# Fitting a minibinder to an archaeal adenine phosphoribosyltransferase

This site on adenine phosphoribosyltransferase, from a Candidatus Methanomethylophilaceae archaeon, mixes acidic and basic side chains with nonpolar patches and exposed backbone. A binder has to cover the greasy parts without stranding the polar groups beside them. The structures and outcomes here are all computational: a prediction, not an assay, decided each comparison.

Target sequence: MEEIVKKGDYLALFSDAGAYEETMKGYMGMFDREVFDVILVSDKASSMFAAVLADRFKKCLIFDPKDVCKGCKVLIMADSLGDGQCLKKTAEAVEAQGGEVLRIGCIVEKSSEGARKSKLLRPYPFEALVLI

Starting binder, 79 residues: PSEAAKEALRRAARRLMSPGLSPAEREAAVRNTSRIMREHFADDPRDAGNFEHSVRFFARAGSPTQERSFQKRVEDTVA

Predicted structure:
């Protein structure tokens, strides 16, 4: 999976059975201890993984923060974490609807782009499957 | 962070990545690695919480890819 992720072709994770299984095992380890209501996702690759995860956890998928209900516990999924600007806006939109962001989960964190150093996502727990 | 703290983190991470840890040894290694990150590399409790989650995620999910990613997080932390 790491070589596919480094190329930025996240859809290729579905075309390699070993990479797919490794990715799904990673997500299961990231989220299996979370008591959540819904997965929020918008990018293509994450949406496809989120659909499989939602079925396994017996939870719903949403694609727009406006669909968050007050009191909902939300997992946010995205393909990459760069500087964190877009993910911060998404997390704030969830909170504006009265939701709680339990975790932000990404396929890849691009550590050189500085989300951890800038502390932009500090209020929100986050994790990635792969660091580059 | 001091050079001693950086070396302590590298050593703790190597122990955590060691093959054949018992569940008790793994938990002790998780707590020790998390402690070093919290005490020497976090300037806010929320940063420490994220480091601890990453340590526990690696300990739980431990694949070759996640081992390399965890090694990179350690190197980025000490850089």
């Amino acid at each position: 999976m790491e070589e596919i992720v480094k190329k930025g072709d996240y859809l290729a994770l579905f075309s390699d059975a070993g990479a797919y299984e490794e990715t799904m095992k990673g997500y299961m380890g990231m989220f299996d201890r979370e008591v959540f209501d819904v997965i929020l996702v918008s990018d293509k690759a994450s949406s496809m993984f989120a659909a499989v995860l939602a079925d396994r956890f017996k939870k719903c998928l949403i694609f727009d923060p406006k669909d968050v209900c007050k009191g909902c516990k939300v997992l946010i999924m995205a393909d990459s974490l760069g500087d964190g600007q877009c993910l911060k806006k998404t997390a704030e939109a969830v909170e504006a609807q009265g939701g709680e962001v339990l975790r932000i989960g990404c396929i890849v964190e691009k550590s050189s782009e500085g989300a951890r150093k800038s502390k932009l996502l500090r209020p929100y727990p986050f994790e990635a499957l792969v660091l580059i | 962070p001091s050079e001693a703290a950086k070396e302590a983190l590298r050593r703790a991470a190597r122990r955590l990545m060691s093959p054949g840890l018992s569940p008790a040894e793994r938990e002790a290694a998780v707590r020790n690695t998390s402690r070093i990150m919290r005490e020497h590399f976090a300037d806010d409790p929320r940063d420490a919480g994220n480091f601890e989650h990453s340590v526990r995620f690696f300990a739980r999910a431990g694949s070759p890819t996640q081992e390399r990613s965890f090694q990179k997080r350690v190197e980025d932390t000490v850089a």

The binder met the target mainly through its third and fourth helices and the loops leading into them. Each trial was compared with the baseline, meaning the best design up to that point.

## Trial 1: Position 44

The first substitution was D to L at position 44, a binder loop residue that formed a salt bridge with target R122. This change was predicted to disfavor binding. L44 still lay against R122, but could not pair with its charge, which probably explains the loss.

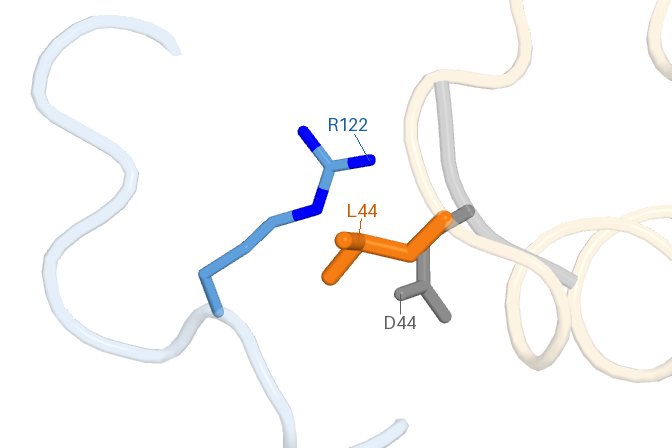
D to L at position 44 near target R122, with the old binder laid onto the new pose; in close-ups the old side chain is gray, the new one orange and target residues blue. Throughout, dashed lines are the polar contacts of just the one model drawn; the discussion ignores those that don't recur across predictions.

## Trial 2: Positions 46, 57 and 76

This trial combined R to H at position 46, F to E at position 57 and D to Y at position 76. On the target, R46 had touched R122, F57 had covered G26, G29, M30, E127 and L129, and D76 had hydrogen-bonded to S111. With these substitutions, the binder was expected to bind far less tightly, and it could not be placed reliably. A carboxylate on a largely nonpolar patch beside E127 is a plausible culprit, though it was never tested alone.

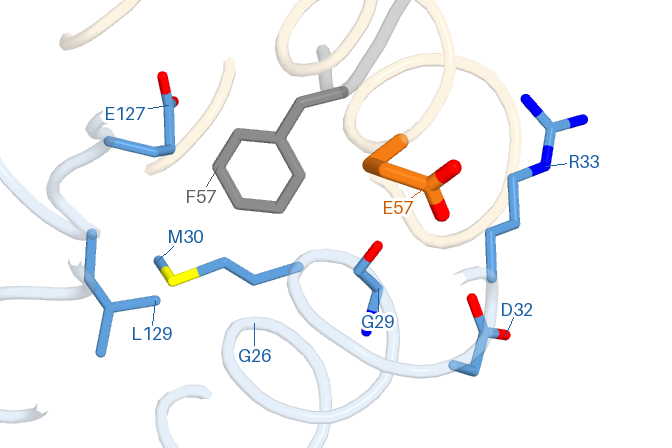
F to E at position 57, with target G26, G29, M30, E127 and L129.

## Trial 3: Position 53

Next came H to F at position 53, in the third helix, where the histidine hydrogen-bonded to target R103 and E127. Predicted binding strength was higher than for the baseline, so F53 was carried forward. The phenyl ring gave up those bonds but stayed against both residues and also reached target M30. Covering the methionine and the aliphatic stems of the charged residues was apparently worth more.

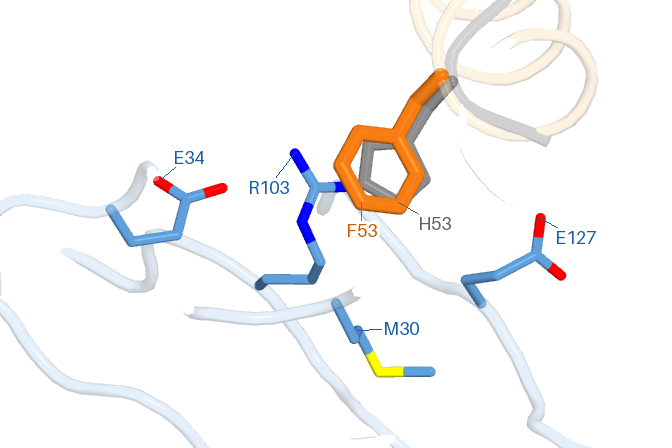
H to F at position 53, with target M30, R103 and E127.

## Trial 4: Position 73

The substitution was R to A at position 73, in the fourth helix. The arginine formed salt bridges with target E109 and E127 and rested against R116 and L131. Its replacement severely undermined the modelled interaction, leaving no dependable pose. Alanine has neither the reach nor the charge to serve those glutamates, which suggests that R73 was an anchor.

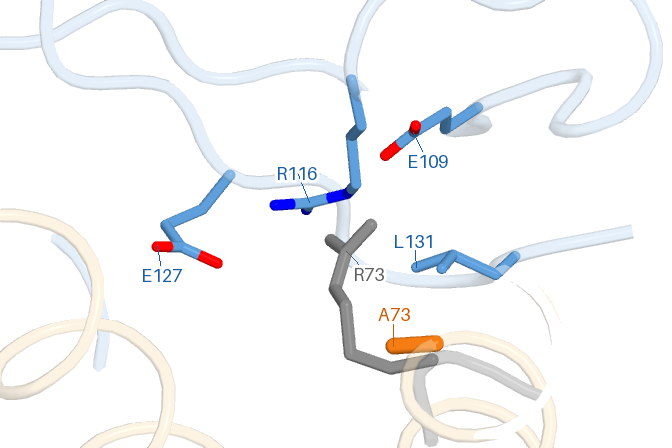
R to A at position 73, with target E109, R116, E127 and L131.

## Trial 5: Positions 46, 54 and 60

Here R to V at position 46 came with S to L at position 54 and R to K at position 60. R46 had sat against target R122, S54 had hydrogen-bonded to E127, and R60 had engaged D32, R33 and the G29 backbone. The variant was predicted to be a much weaker binder than the baseline, with no trustworthy placement. Leucine cannot supply serine's side-chain hydrogen bond, but the blame cannot be divided among these substitutions.

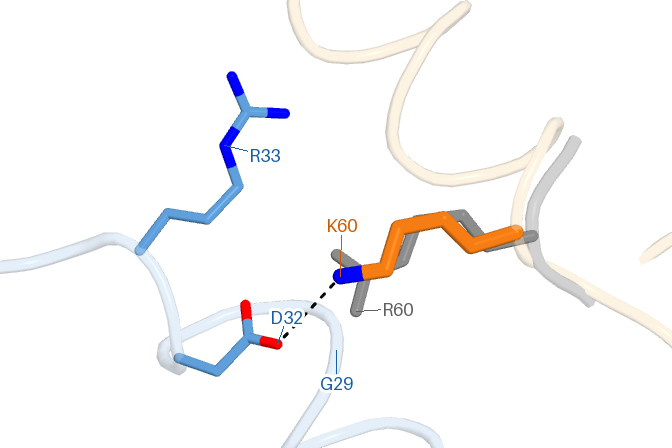
R to K at position 60, with target G29, D32 and R33.

## Trial 6: Position 68

R to E at position 68 reversed the charge of a binder residue that paired with target E2. The substitution disfavored binding in the prediction. E68 remained near E2, so an attraction had presumably become a repulsion. Binder K72 also lost a hydrogen bond to target S111.

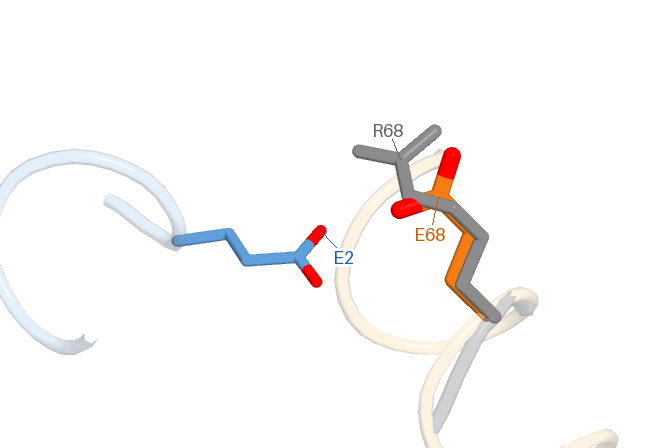
R to E at position 68, with target E2.

## Trial 7: Position 72

The substitution was K to Y at position 72. The lysine lay along target L131 and I132 and hydrogen-bonded to S111. With tyrosine there, the binder was expected to bind much less tightly, and its position on the target became uncertain. A rigid ring may not fit where a slender, flexible chain did, though there were no reliable contacts to confirm this.

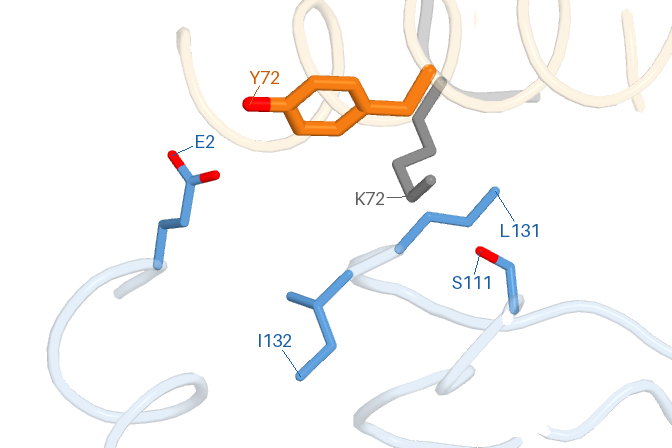
K to Y at position 72, laid onto the earlier design's pose, with target S111, L131 and I132.

## Trial 8: Position 73

R to K at position 73 shortened the side chain that bridged target E109 and E127 while keeping its charge. Computed binding strength fell below that of the baseline. K73 retained the E127 salt bridge and the L131 contact but lost E109. Charge alone seemed to do part of the job, with arginine's longer reach and broad guanidinium needed to span both glutamates.

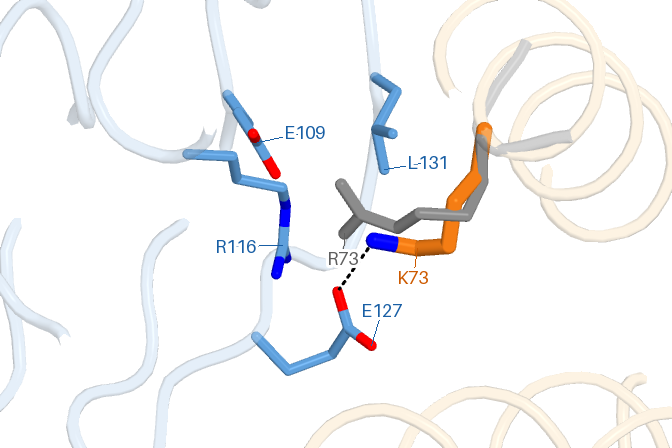
R to K at position 73, with target E109, R116, E127 and L131.

## Trial 9: Position 53

F to R at position 53 replaced the ring that sat against target M30, R103 and E127. The predicted interaction was weakened. R53 left those contacts, touched target P125 instead and brought a positive charge close to R103. Lost nonpolar cover and repulsion probably both contributed.

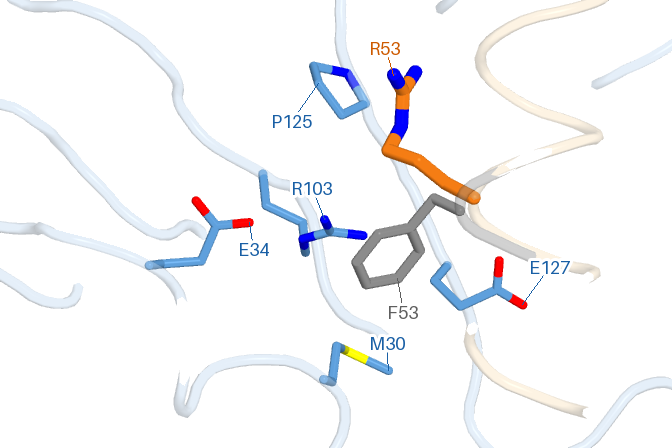
F to R at position 53, with target M30, R103, P125 and E127.

## Trial 10: Position 57

The substitution was F to L at position 57, where the ring now covered target G26, G29, M30 and E127. This variant was modelled as the stronger binder and became the baseline. L57 kept all but G26, while binder S54 regained a backbone hydrogen bond to target E127 and binder D47 paired with target K119. A smaller hydrophobe may have let the helix settle better, although other contacts were lost and the explanation is uncertain.

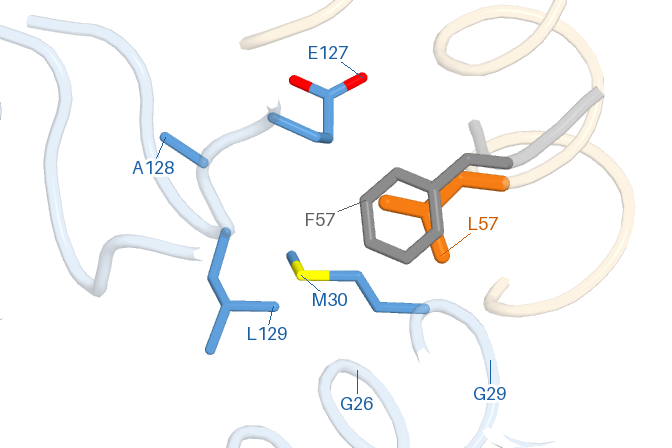
F to L at position 57, with target G26, G29, M30 and E127.

## Trial 11: Positions 46, 57 and 72

This trial joined R to E at position 46, L to P at position 57 and K to D at position 72. The old residues had contacted, respectively, target R122, the patch around M30, and S111, L131 and I132. Together the substitutions were predicted to disfavor binding strongly, and no credible complex emerged. Proline tends to disrupt a helix and aspartate lacks lysine's long aliphatic stem, so either could have been responsible.

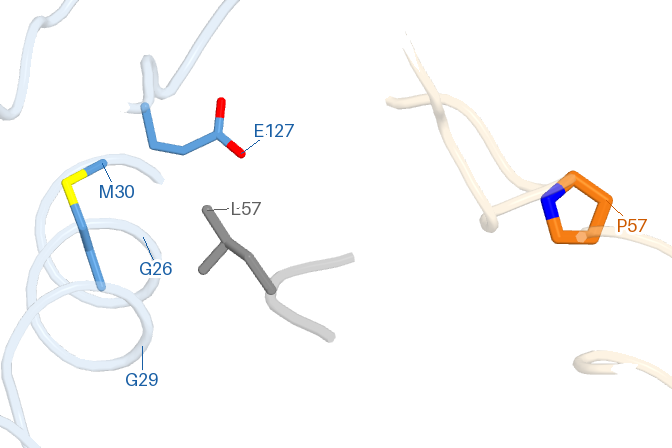
L to P at position 57, laid onto the earlier design's pose, with target G26, G29, M30 and E127.

## Trial 12: Position 53

F to N at position 53 put a small amide in place of the ring contacting target M30, R103 and E127. With it, the binder was expected to bind less tightly. N53 touched only E127, and neighboring binder S54 lost its hydrogen bonds to that glutamate. Like arginine, asparagine failed to cover M30, supporting the idea that nonpolar bulk mattered here.

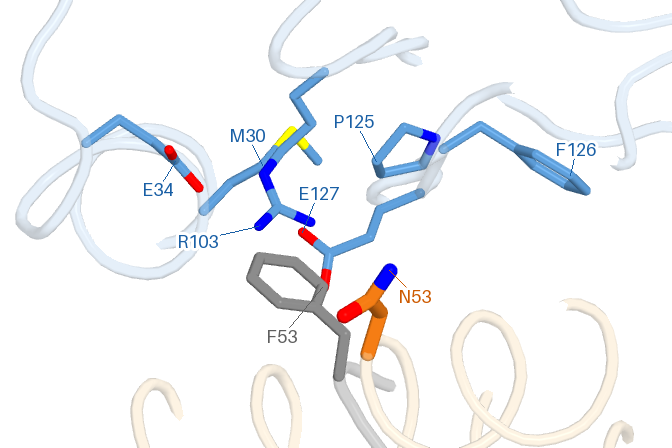
F to N at position 53, with target M30, R103 and E127.

## Trial 13: Position 47

D to E at position 47 lengthened a binder side chain that formed salt bridges with target K119 and R122. Predicted binding strength came out lower than the baseline's. E47 paired only with K119. The extra methylene may have misplaced the carboxylate, though contacts also shifted as far away as binder T65.

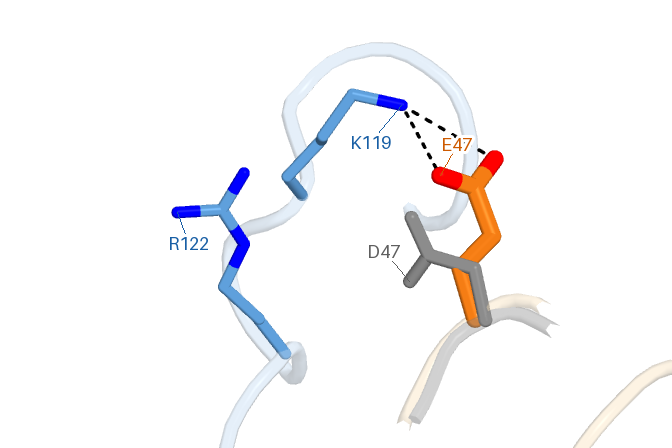
D to E at position 47, with target K119 and R122.

## Trial 14: Positions 53, 57 and 68

The substitutions were F to W at position 53, L to P at position 57 and R to K at position 68. F53 and L57 had shared target M30 and E127, while R68 paired with E2. The modelled interaction was badly undermined, and the binding arrangement could not be resolved. The mid-helix proline was again a suspect, so this says little about tryptophan or lysine individually.

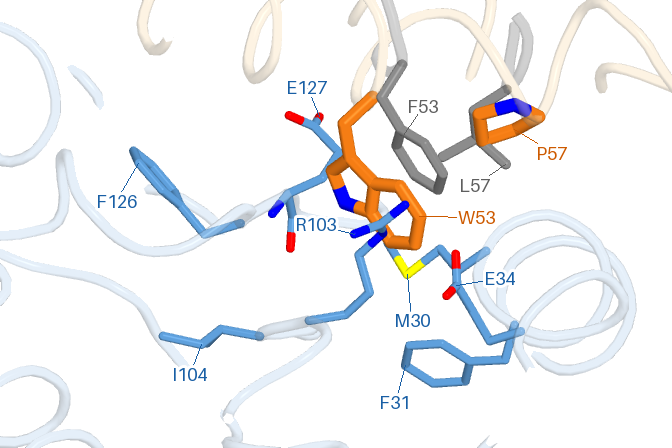
F to W at position 53 and L to P at position 57, with target M30, R103, F126 and E127.

## Trial 15: Position 76

D to N at position 76 neutralized the binder residue that hydrogen-bonded to target S111. The variant was predicted to be weaker than the baseline. N76 only grazed S111 and L131. A carboxylate is generally a stronger hydrogen-bond acceptor than an amide, which could account for the difference.

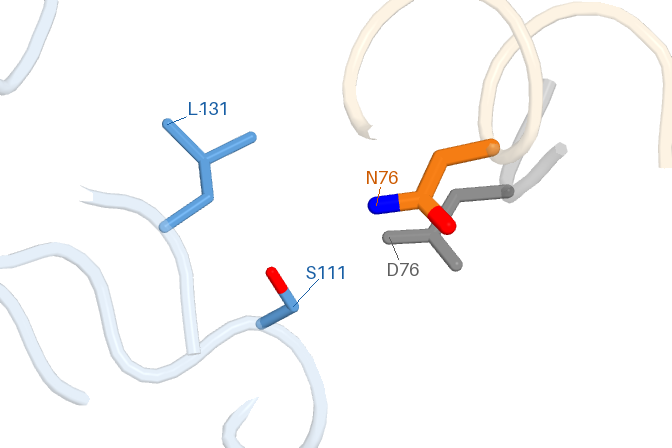
D to N at position 76, with target S111 and L131.

## Trial 16: Positions 37, 46 and 61

This trial combined M to A at position 37, R to Y at position 46 and A to N at position 61. M37, in the second helix, had no consistent target contact, R46 sat against the like-charged target R122, and A61 made a backbone hydrogen bond to target K25. The combination was predicted to favor binding, and all of it was carried forward.

Y46 lay along target R122, P123 and Y124 and hydrogen-bonded to the backbone of L121, R122 and Y124. A37 stayed clear of the target, and N61 only brushed K25 and G26. Trading a repulsive charge for a ring that engages the loop is an appealing explanation, but no variant isolated it.

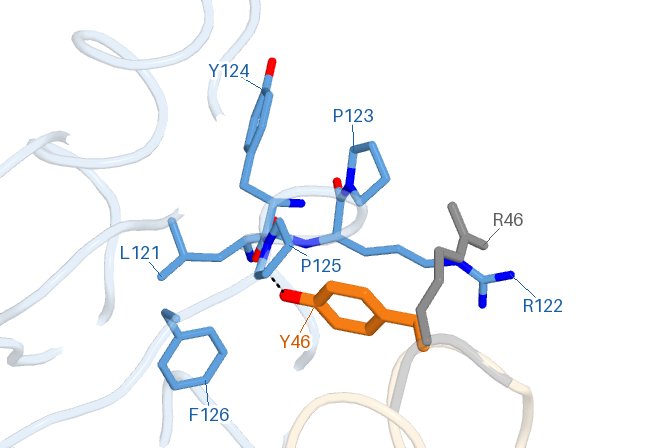
R to Y at position 46, with target L121, R122, P123 and Y124.

## Trial 17: Position 44

The substitution was D to I at position 44, where the aspartate still paired with target R122. With isoleucine, the binder was expected to bind far less tightly. I44 touched R122 without a salt bridge, and binder D43 and D47 lost close contact with target K119. As with leucine, nonpolar contact seemed a poor trade for charge pairing, perhaps more so now that D47 no longer paired with R122.

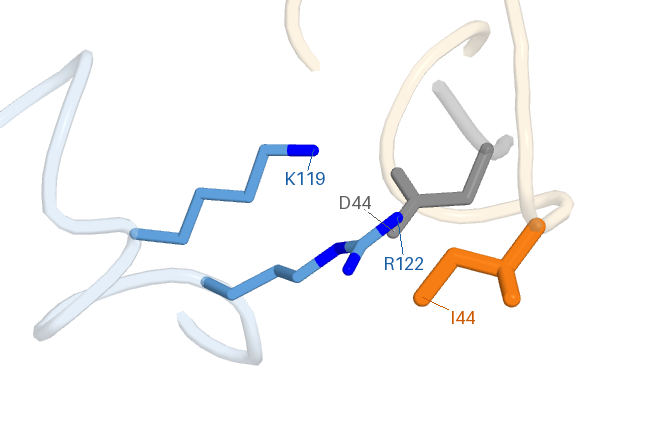
D to I at position 44, with target K119 and R122.

## Trial 18: Positions 53, 65 and 68

Here F to K at position 53 accompanied T to H at position 65 and R to Q at position 68. On the target, F53 had covered M30, R103 and E127, T65 had hydrogen-bonded to E22, and R68 had paired with E2. Computed binding strength was far below the baseline's. K53 placed a positive charge near R103, H65 touched E2 and E22 without the hydrogen bond, and Q68 hardly reached E2. The losses at 53 and 68 echoed earlier trials, but their shares cannot be separated.

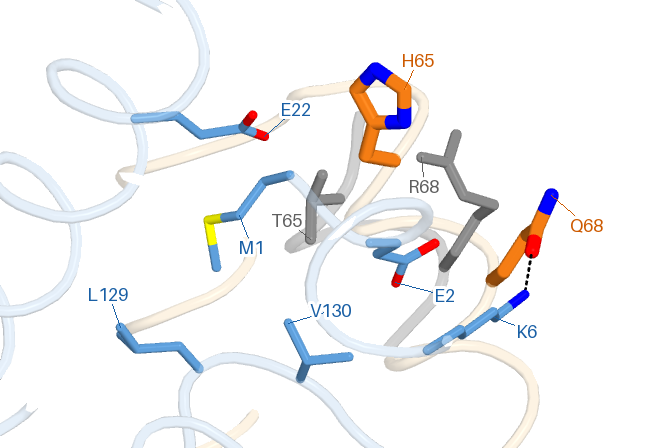
T to H at position 65 and R to Q at position 68, with target E2 and E22.

## Trial 19: Positions 50, 68 and 69

The substitutions were N to M at position 50, R to H at position 68 and S to M at position 69. N50 and S69 had hydrogen-bonded to the backbone of target F126 and L131, respectively, and R68 had paired with E2. The predicted interaction was greatly weakened, with no convincing pose. Methionine side chains cannot donate such hydrogen bonds and histidine is mostly neutral, so any of these changes may have contributed.

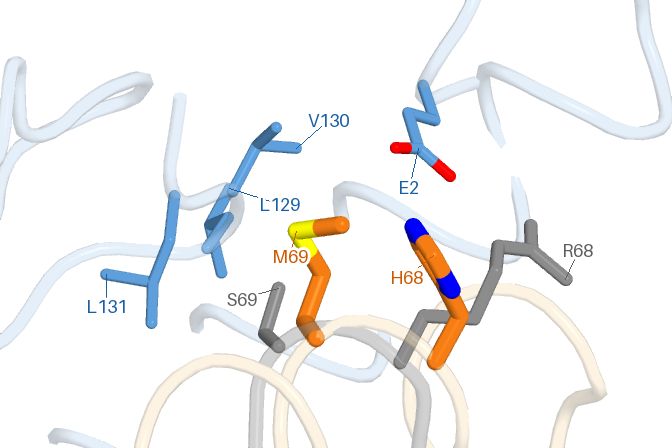
R to H at position 68 and S to M at position 69, with target E2, L129, V130 and L131.

## What this target wants from a binder

The best design came from trial 16 and carried A37, Y46, F53, L57 and N61. It was predicted to bind far better than the starting design, with a confidently modelled interface.

Final binder: PSEAAKEALRRAARRLMSPGLSPAEREAAVRNTSRIAREHFADDPYDAGNFEFSVRLFARNGSPTQERSFQKRVEDTVA

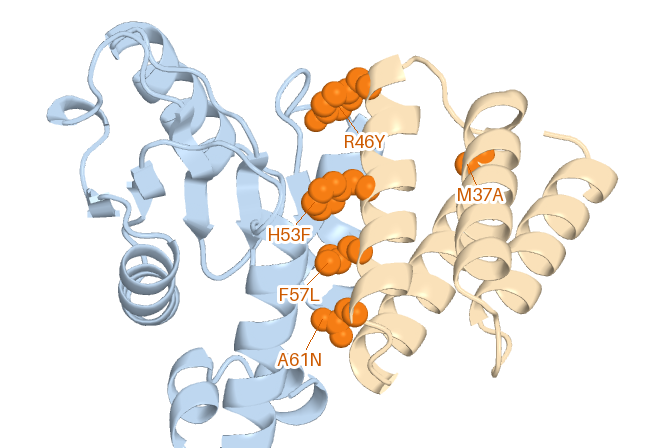
The final complex, with the target pale blue, the binder pale orange and side chains that differ from the start as orange spheres.

The predictions favored a nonpolar center over target M30, with phenylalanine at binder position 53 and leucine at 57. Around it they favored well-matched polar residues: R73 spanning target E109 and E127, R68 facing E2, D44 and D47 facing R122 and K119, and D76 bonding to S111. They also preferred lysine to tyrosine at 72, along target L131 and I132.

Tyrosine at binder position 46 appeared to suit the target's L121 to Y124 loop, though its benefit was seen only in combination. Binder N50, S54, T65 and S69 supplied further hydrogen bonds but were never changed individually.

The predictions argued against hydrophobes in place of D44, a positive or small polar residue at 53, an acid at 68 and, less directly, proline at 57. Even conservative substitutions at 47, 73 and 76 lowered predicted binding, so the length and shape of a polar side chain deserve attention alongside its charge.